# A nanobody against an XRE family regulator

How can a nanobody hold a surface that mixes greasy side chains with small polar and charged ones? Burying carbon pays, but polar groups stripped of water need new partners. This is the problem posed by two helical stretches and nearby loops of an XRE family transcriptional regulator from Cyanophyceae. All structures and binding outcomes here are computed, and none is measured in an assay.

Target: MNANDLKQDAPEITLESLIETSGKTQRELGIALGVTELTIRNWAKRRKIPRLDNAAALAAELGVSLKTLTRSLQIDVARVPDDTRYPSDD

Starting nanobody: DVQLVESGGGLVQPGGSLRLSCAYSGSISSYFVMDWYRQAPGKERELVAGIFIDSVIGADSTNYADSVKGRFTISRDSAKNTVYLQMNSLKPEDTAVYYCNARFHRDSKFYEYWGQGTQVTVSS

Folding the sequences together gives this model.
């Protein structure tokens, strides 16, 4: 279980793979976000980084956290704190 | 090769509860999607709930169809390689075969797997 996860995935999350995993097409994402499919492709090919408002909308449309989305853009998020749920709820 | 096995379906009265399980075996990536779909006879298969698991940062993100929001909860137990769908306040329109679906990338290739399905019947 844990060993399989460690061997395969640390360097490989990309926006392309995330989009494909979501089951949505770049065309569908363009429509949902109100941007061109070319814009989505430029983000997926790492030619451009989406502005923050588009990144948040993209994360929502893909059903992932903003940290995961940002990691898929090859931006280091290790020092970004998690969104906090109140610890007393545990 | 990944196998998905659903369980927990059955017959329940309206207002009742069931918990479905989707056990997965084989190699999966450190990030993946597990979805629950359902299909009633003569209808198209529809997404019910999904969970995106990012084991690298320890983050999960869940989503729900509007028709089940507030009644169904998707969760996981990574130690048991299992995703759950807790279904509360069940209605006759929830009657369907429920399927789990896994999607992930591994070694730059996309993989998608389906379970065999488990029947849920909500009868008055």
């Amino acid at each position: 279980m844990n060993a399989n996860d460690l061997k395969q995935d640390a360097p490989e999350i990309t926006l392309e793979s995330l989009i494909e995993t979501s089951g949505k097409t770049q065309r569908e994402l363009g429509i949902a976000l109100g941007v061109t499919e070319l814009t989505i492709r430029n983000w997926a090919k790492r030619r451009k980084i989406p502005r923050l408002d588009n990144a948040a909308a993209l994360a929502a449309e893909l059903g992932v956290s903003l940290k995961t989305l940002t990691r898929s853009l090859q931006i280091d998020v290790a020092r970004v704190p998690d969104d906090t749920r109140y610890p007393s709820d545990d | 090769d990944v196998q998905l096995v659903e369980s927990g379906g059955g017959l329940v009265q309206p207002g009742g509860s069931l918990r479905l399980s989707c056990a997965y075996s084989g190699s999966i990536s450190s990030y993946f999607v597990m979805d629950w779909y359902r299909q009633a006879p003569g209808k198209e298969r529809e997404l019910v709930a999904g969970i995106f698991i990012d084991s690298v940062i320890g983050a999960d993100s869940t989503n729900y169809a509007d028709s089940v929001k507030g009644r169904f909860t998707i969760s996981r137990d990574s130690a048991k390689n299992t995703v759950y769908l807790q279904m509360n306040s069940l209605k006759p329109e929830d009657t369907a075969v429920y399927y789990c679906n896994a999607r992930f990338h591994r070694d730059s290739k996309f993989y998608e797997y389906w379970g065999q399905g488990t029947q849920v019947t909500v009868s008055s």

Numbering runs sequentially along each chain, not by an antibody scheme. Residues belong to the binder unless marked as the target's. Each mutant is made from, and compared with, the working design, the best so far.

## Loop edges and the helical face

Q: S29 in CDR1 and D107 in CDR3 have no steady target contact. Do S29V and D107G improve affinity?

A: No, predicted affinity drops, and the mutant cannot be placed reliably on the target. The starting contacts do not explain this.

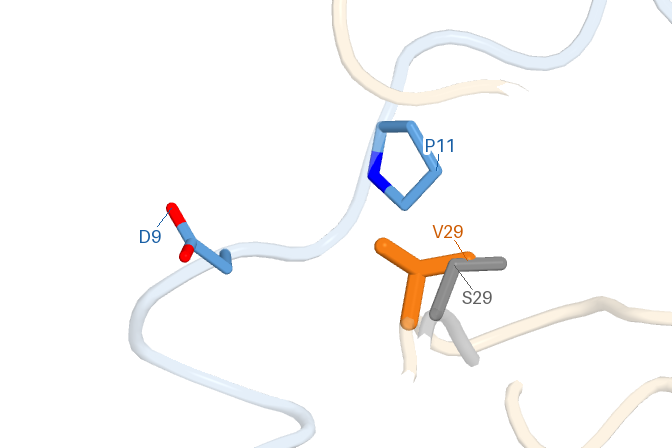
S29V near target D9 and P11, with the old side chain gray, the new one orange and target residues blue. Throughout, dashed lines are the polar contacts of just the one model drawn; the text follows the consensus of the predictions, so the two can differ.

Q: F52 in CDR2 packs against target L18, V64 and T68, while F104 in CDR3 grazes target T21. Would F52M with F104I be a gain or a loss?

A: A predicted loss, with an uncertain binding position. Flexible methionine may fill that largely hydrophobic patch less well than a ring, though F104I could also contribute.

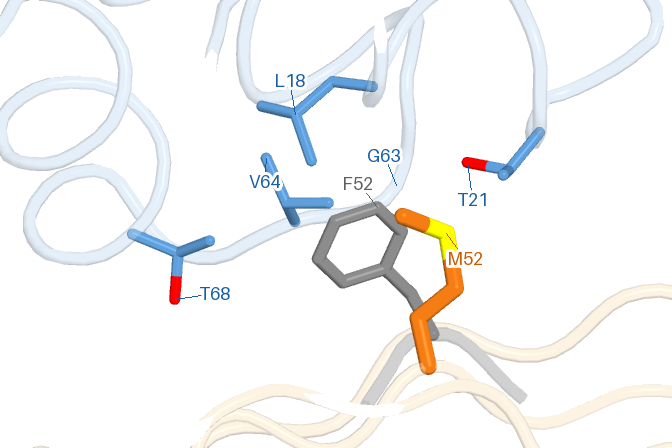
F52M with target L18, V64 and T68.

Q: H105 in CDR3 lies against target S17 and E20 and hydrogen-bonds to the latter; D107 has no steady partner. What do H105Y and D107R do to affinity?

A: They lower it in the prediction, and no dependable pose emerges. Either the larger ring or the charge reversal could be responsible.

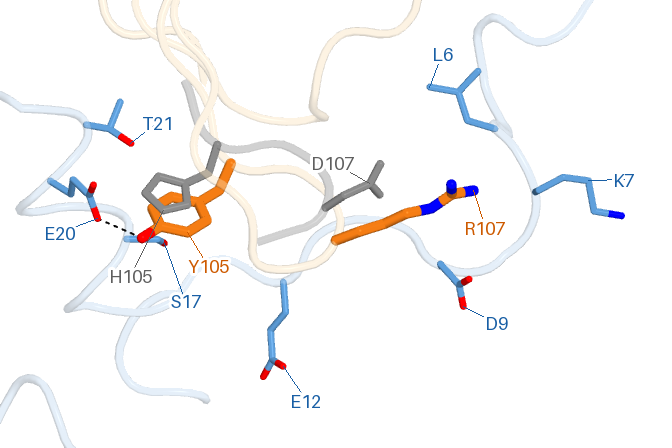
H105Y and D107R with target D9, S17 and E20.

Q: Neither S27 nor S30 in CDR1 steadily touches the target. Is S27E with S30M a stronger binder, a weaker one or no different?

A: A much weaker binder, as modelled, with no clear docking position. Neither serine has a contact to lose, so the cause is unclear.

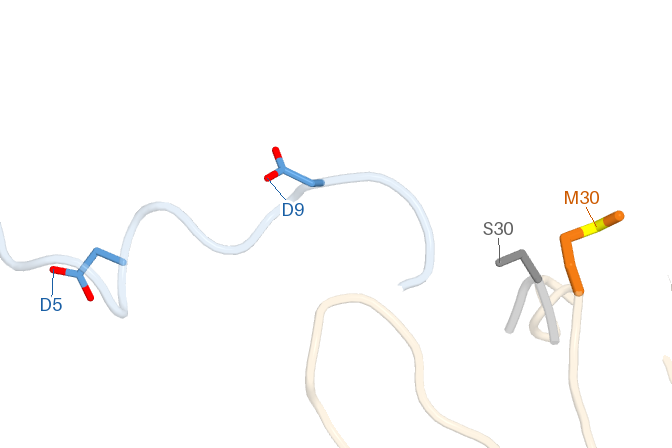
S30M near target D5 and D9.

## CDR3 and the rim

Q: R106 in CDR3 makes no lasting contact. After R106H, does the binder hold more or less tightly?

A: Apparently neither; predicted binding is about unchanged. Histidine finds no partner either, so the positive charge seems dispensable here.

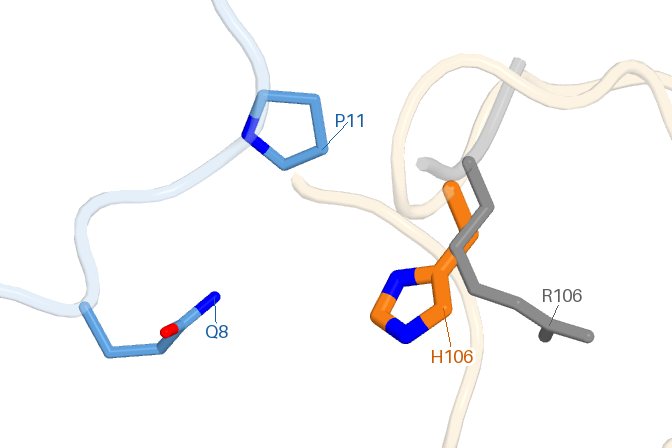
R106H near target Q8 and P11.

Q: V56 in CDR2 rests on target R71, and H105 on target S17 and E20. Do V56L and H105Y reduce affinity?

A: Yes, computed affinity falls and the pose becomes uncertain. Leucine may fit poorly beside the arginine, but this pair alone cannot assign blame.

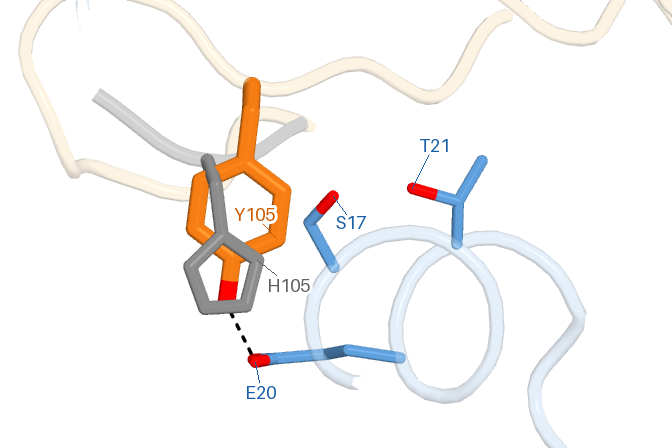
H105Y with target S17, E20 and T21.

Q: H105 donates a hydrogen bond to target E20. Does H105Y alone improve affinity?

A: No, predicted affinity is steady. Tyrosine keeps that bond and the packing on target S17 and E20. This suggests that the earlier losses come from D107R and V56L, alone or in combination with the tyrosine.

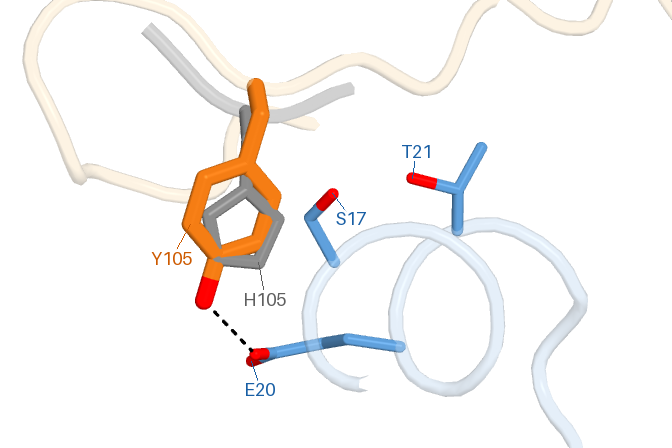
H105Y with target S17, E20 and T21.

Q: S27 sits in CDR1 without a steady contact. Would S27Y be a gain or a loss?

A: Neither one, by prediction. The ring finds nothing to hold, and H105 loses its packing on target E20 at no evident cost.

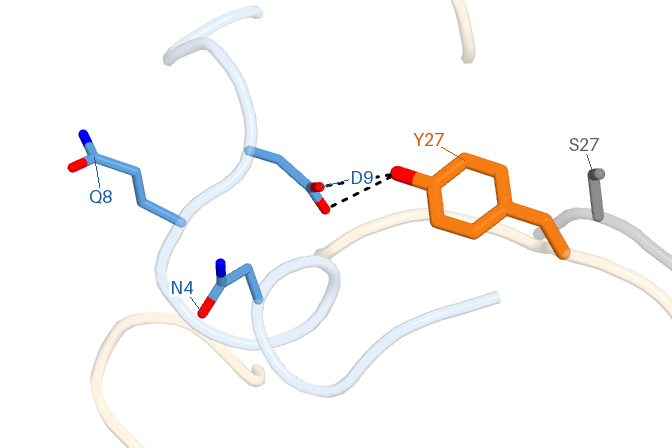
S27Y near target N4, Q8 and D9.

Q: F110 in CDR3 packs against target E20. What does F110L do to affinity?

A: It leaves modelled affinity about unchanged. Leucine only brushes target E20 and T21, so the ring's packing probably adds little.

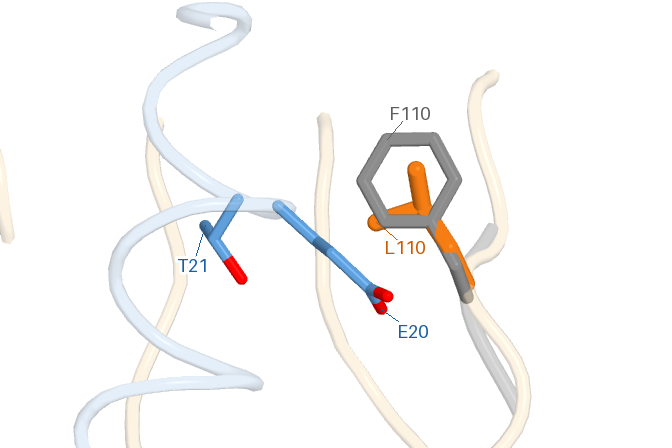
F110L with target E20 and T21.

## Around target S17 and T21

Q: Y31 in CDR1 packs on target I13 and hydrogen-bonds to target S17; F104 skims target T21. Is Y31A with F104Q stronger, weaker or no different?

A: Far weaker in the prediction, with no trustworthy pose. Alanine removes both ring and hydroxyl, a likely cause, although losing F104 may also disturb CDR3.

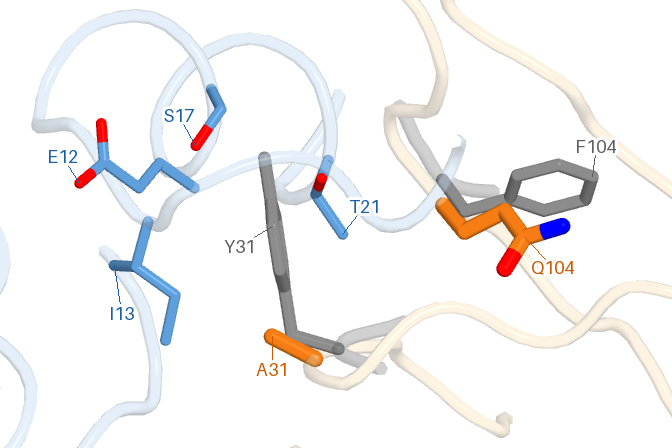
Y31A and F104Q with target I13, S17 and T21.

Q: R103 in CDR3 packs on target T21 and hydrogen-bonds to the backbone of target T21 and S22; F110 meets target E20. After R103P and F110Y, is binding tighter or looser?

A: Much looser, the prediction suggests, and placement is uncertain. Proline cannot donate those bonds and constrains the loop, making it the likelier culprit, though neither change is tested alone.

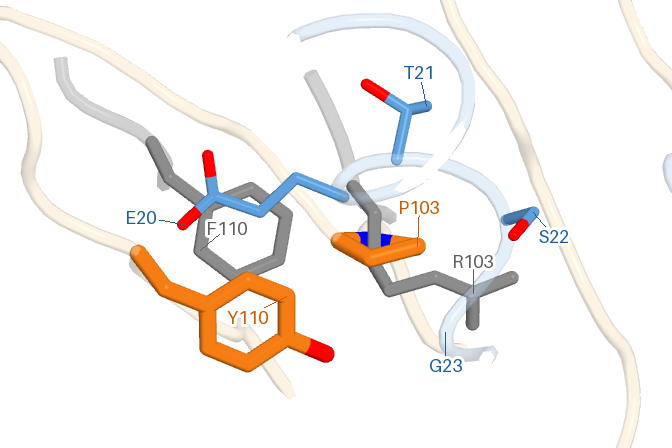
R103P and F110Y, laid onto the working design's pose, with target E20, T21 and S22.

Q: In CDR1, S29 has no steady contact and V33 packs on target T21. Do S29V and V33R reduce affinity?

A: No, predicted affinity increases, and this mutant becomes the working design. R33 still packs on target T21, while V29 has no steady partner. Y31 gains packing on target S17, F52 on target T21 and R103 on target G23, although R103 loses its bond to the target T21 backbone. Arginine may help seat its neighbors, but the two changes share the credit.

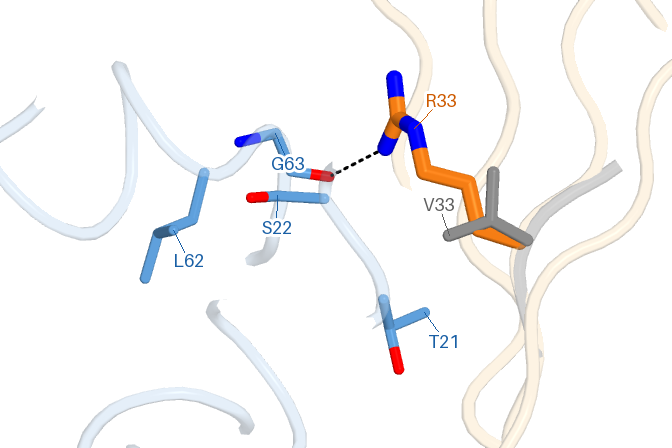
V33R with target T21, S22, L62 and G63.

Q: S55 in CDR2 has no lasting contact; H105 packs on target S17 and bonds to target E20. Do S55L and H105Y improve affinity?

A: No, computed affinity holds about level. Leucine just reaches target L6, and tyrosine keeps histidine's contacts while adding packing on target E20, apparently too little to matter.

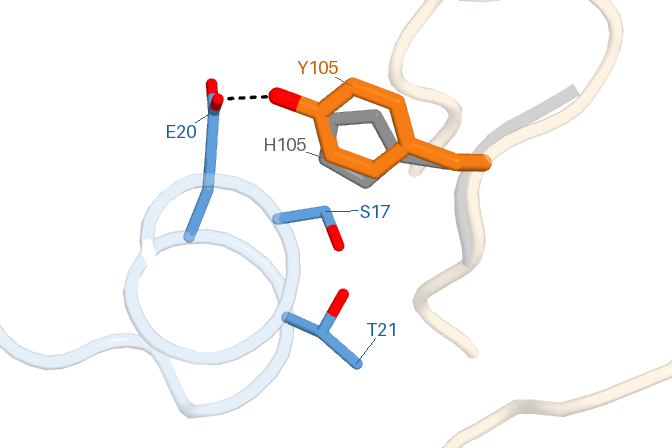
H105Y with target S17, E20 and T21.

Q: Y31 covers target I13 and S17, bonding to the serine, and R33 lies on target T21. Would Y31I with R33D be a gain or a loss?

A: A large predicted loss, leaving the pose unresolved. Isoleucine lacks the ring and hydroxyl, while aspartate shortens position 33 and reverses its charge. Either could be costly.

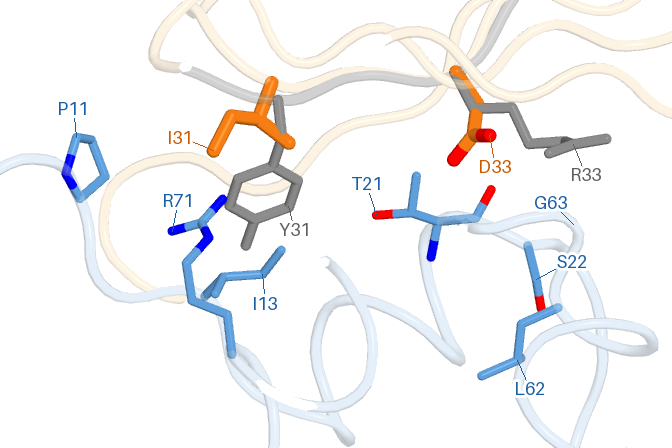
Y31I and R33D, laid onto the working design's pose, with target I13, T21 and L62.

Q: R33 packs on target T21, and I57 in CDR2 starts out against target K67 and T68. What do R33S and I57R do to affinity?

A: They lower predicted affinity sharply, and no reliable complex forms. Serine may leave a gap, and the new arginine may be repelled by target K67 and R71.

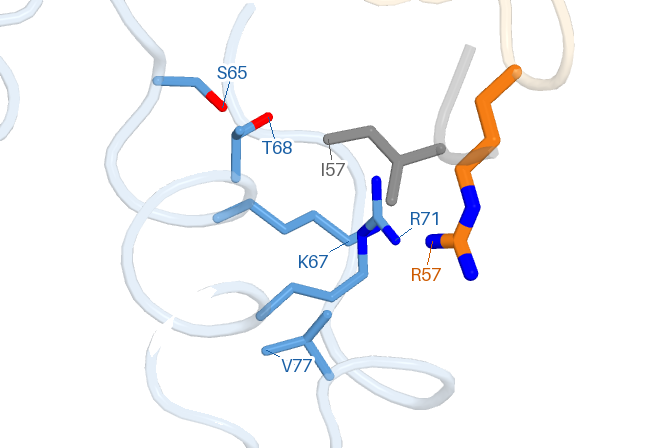
I57R, laid onto the working design's pose, with target K67, T68 and R71.

## Across the three CDRs

Q: H105 touches target S17 and bonds to target E20, while D107 has no steady partner. Is H105F with D107G stronger, weaker or no different?

A: Stronger, as modelled, and it becomes the working design. F105 gives up the hydrogen bond but packs across target P11, S17, E20 and T21. G107 forms backbone-to-backbone hydrogen bonds with target Q8 and D9. Framework N63 gains packing on target G63 and R103 on target S22, while CDR2 loses some on target T21 and T68.

Removing an acidic side chain may let the loop approach target D9. Yet D107G with S29V is a predicted loss in the starting design, so context seems to matter and neither change earns sole credit.

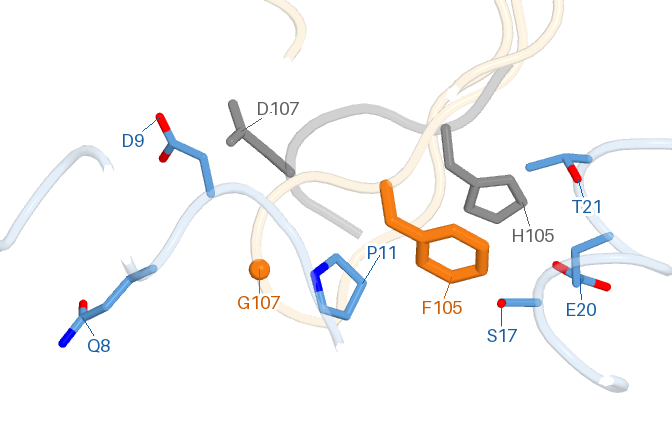
H105F and D107G with target Q8, D9, P11, S17, E20 and T21.

Q: R33 now packs on target T21 and hydrogen-bonds to the backbone of target L62 and G63; G107 pairs with target Q8 and D9. After R33I and G107S, is binding tighter or looser?

A: Far looser by prediction, with no convincing pose. Isoleucine cannot make arginine's bonds, and serine may hinder the close backbone approach. Their effects cannot be separated.

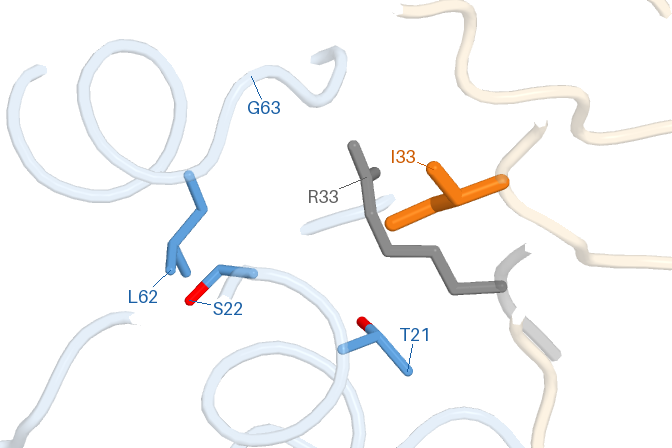
R33I with target T21, L62 and G63.

Q: D54 in CDR2 forms a salt bridge with target R71. Does D54Y reduce affinity?

A: Yes, predicted affinity falls steeply and the pose is no longer secure. This single change implicates position 54 directly: tyrosine removes the complementary charge and may also crowd the site.

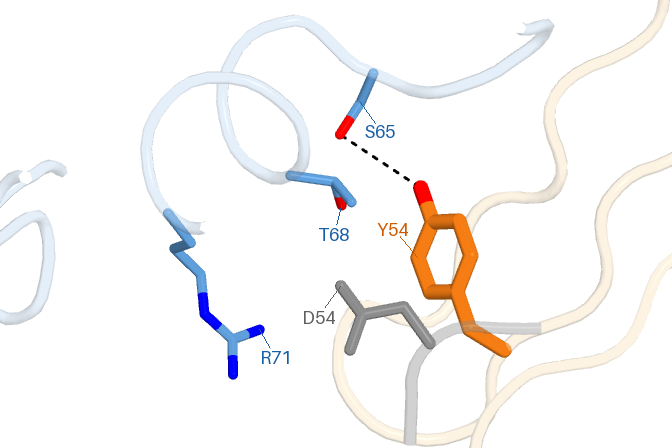
D54Y with target S65, T68 and R71.

Q: Y31 packs on target P11, I13 and S17 and hydrogen-bonds to the serine. Does Y31W improve affinity?

A: Yes, predicted affinity improves, and the change is kept. W31 packs on target A10, I13, S17 and T21 and hydrogen-bonds to the backbone of target P11. S30 gains a bond to target D9, while R103 loses packing on target S22. The broader ring probably bridges loop and helix better while still offering a hydrogen-bond donor.

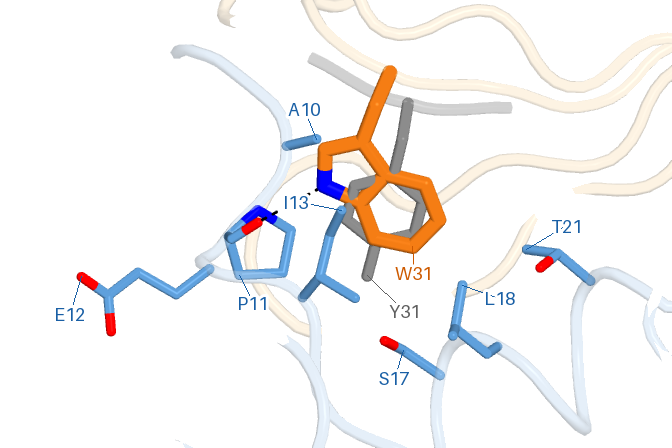
Y31W with target A10, P11, I13, S17 and T21.

## The whole interface

The best design carries S29V, Y31W, V33R, H105F and D107G. It is predicted to bind far better than the start, through a confidently modelled interface.

Final nanobody: DVQLVESGGGLVQPGGSLRLSCAYSGSIVSWFRMDWYRQAPGKERELVAGIFIDSVIGADSTNYADSVKGRFTISRDSAKNTVYLQMNSLKPEDTAVYYCNARFFRGSKFYEYWGQGTQVTVSS

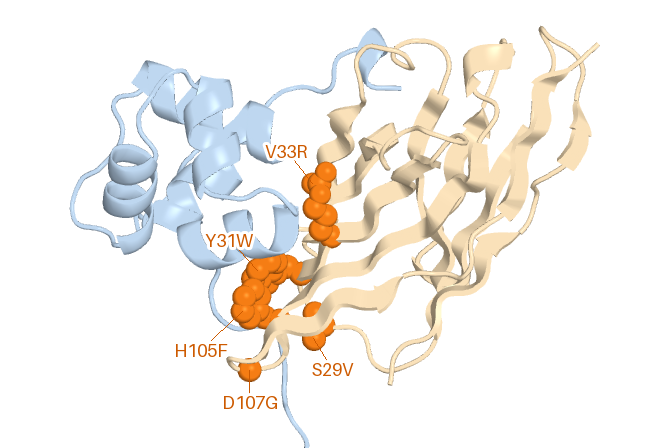
The final complex, with the target pale blue, the binder pale orange and the changed side chains as orange spheres.

The predictions favor aromatic rings over the target's loop and helical face: tryptophan at binder position 31, and phenylalanine at 105 and 52. They also favor arginine at 33 reaching the backbone of target L62 and G63, arginine at 103 beside target T21, and aspartate at 54 opposite target R71. Glycine at 107, alongside F105, suits backbone pairing with target D9. The single changes at 31 and 54 give the clearest evidence; the rest comes from paired changes.

Positions 27, 106 and 110 tolerate the single changes tried, without predicted gain. The predictions argue against tyrosine at 54 and, less directly, against losing the ring at 31 or 52, replacing R33 or R103, or placing arginine at 57 or 107.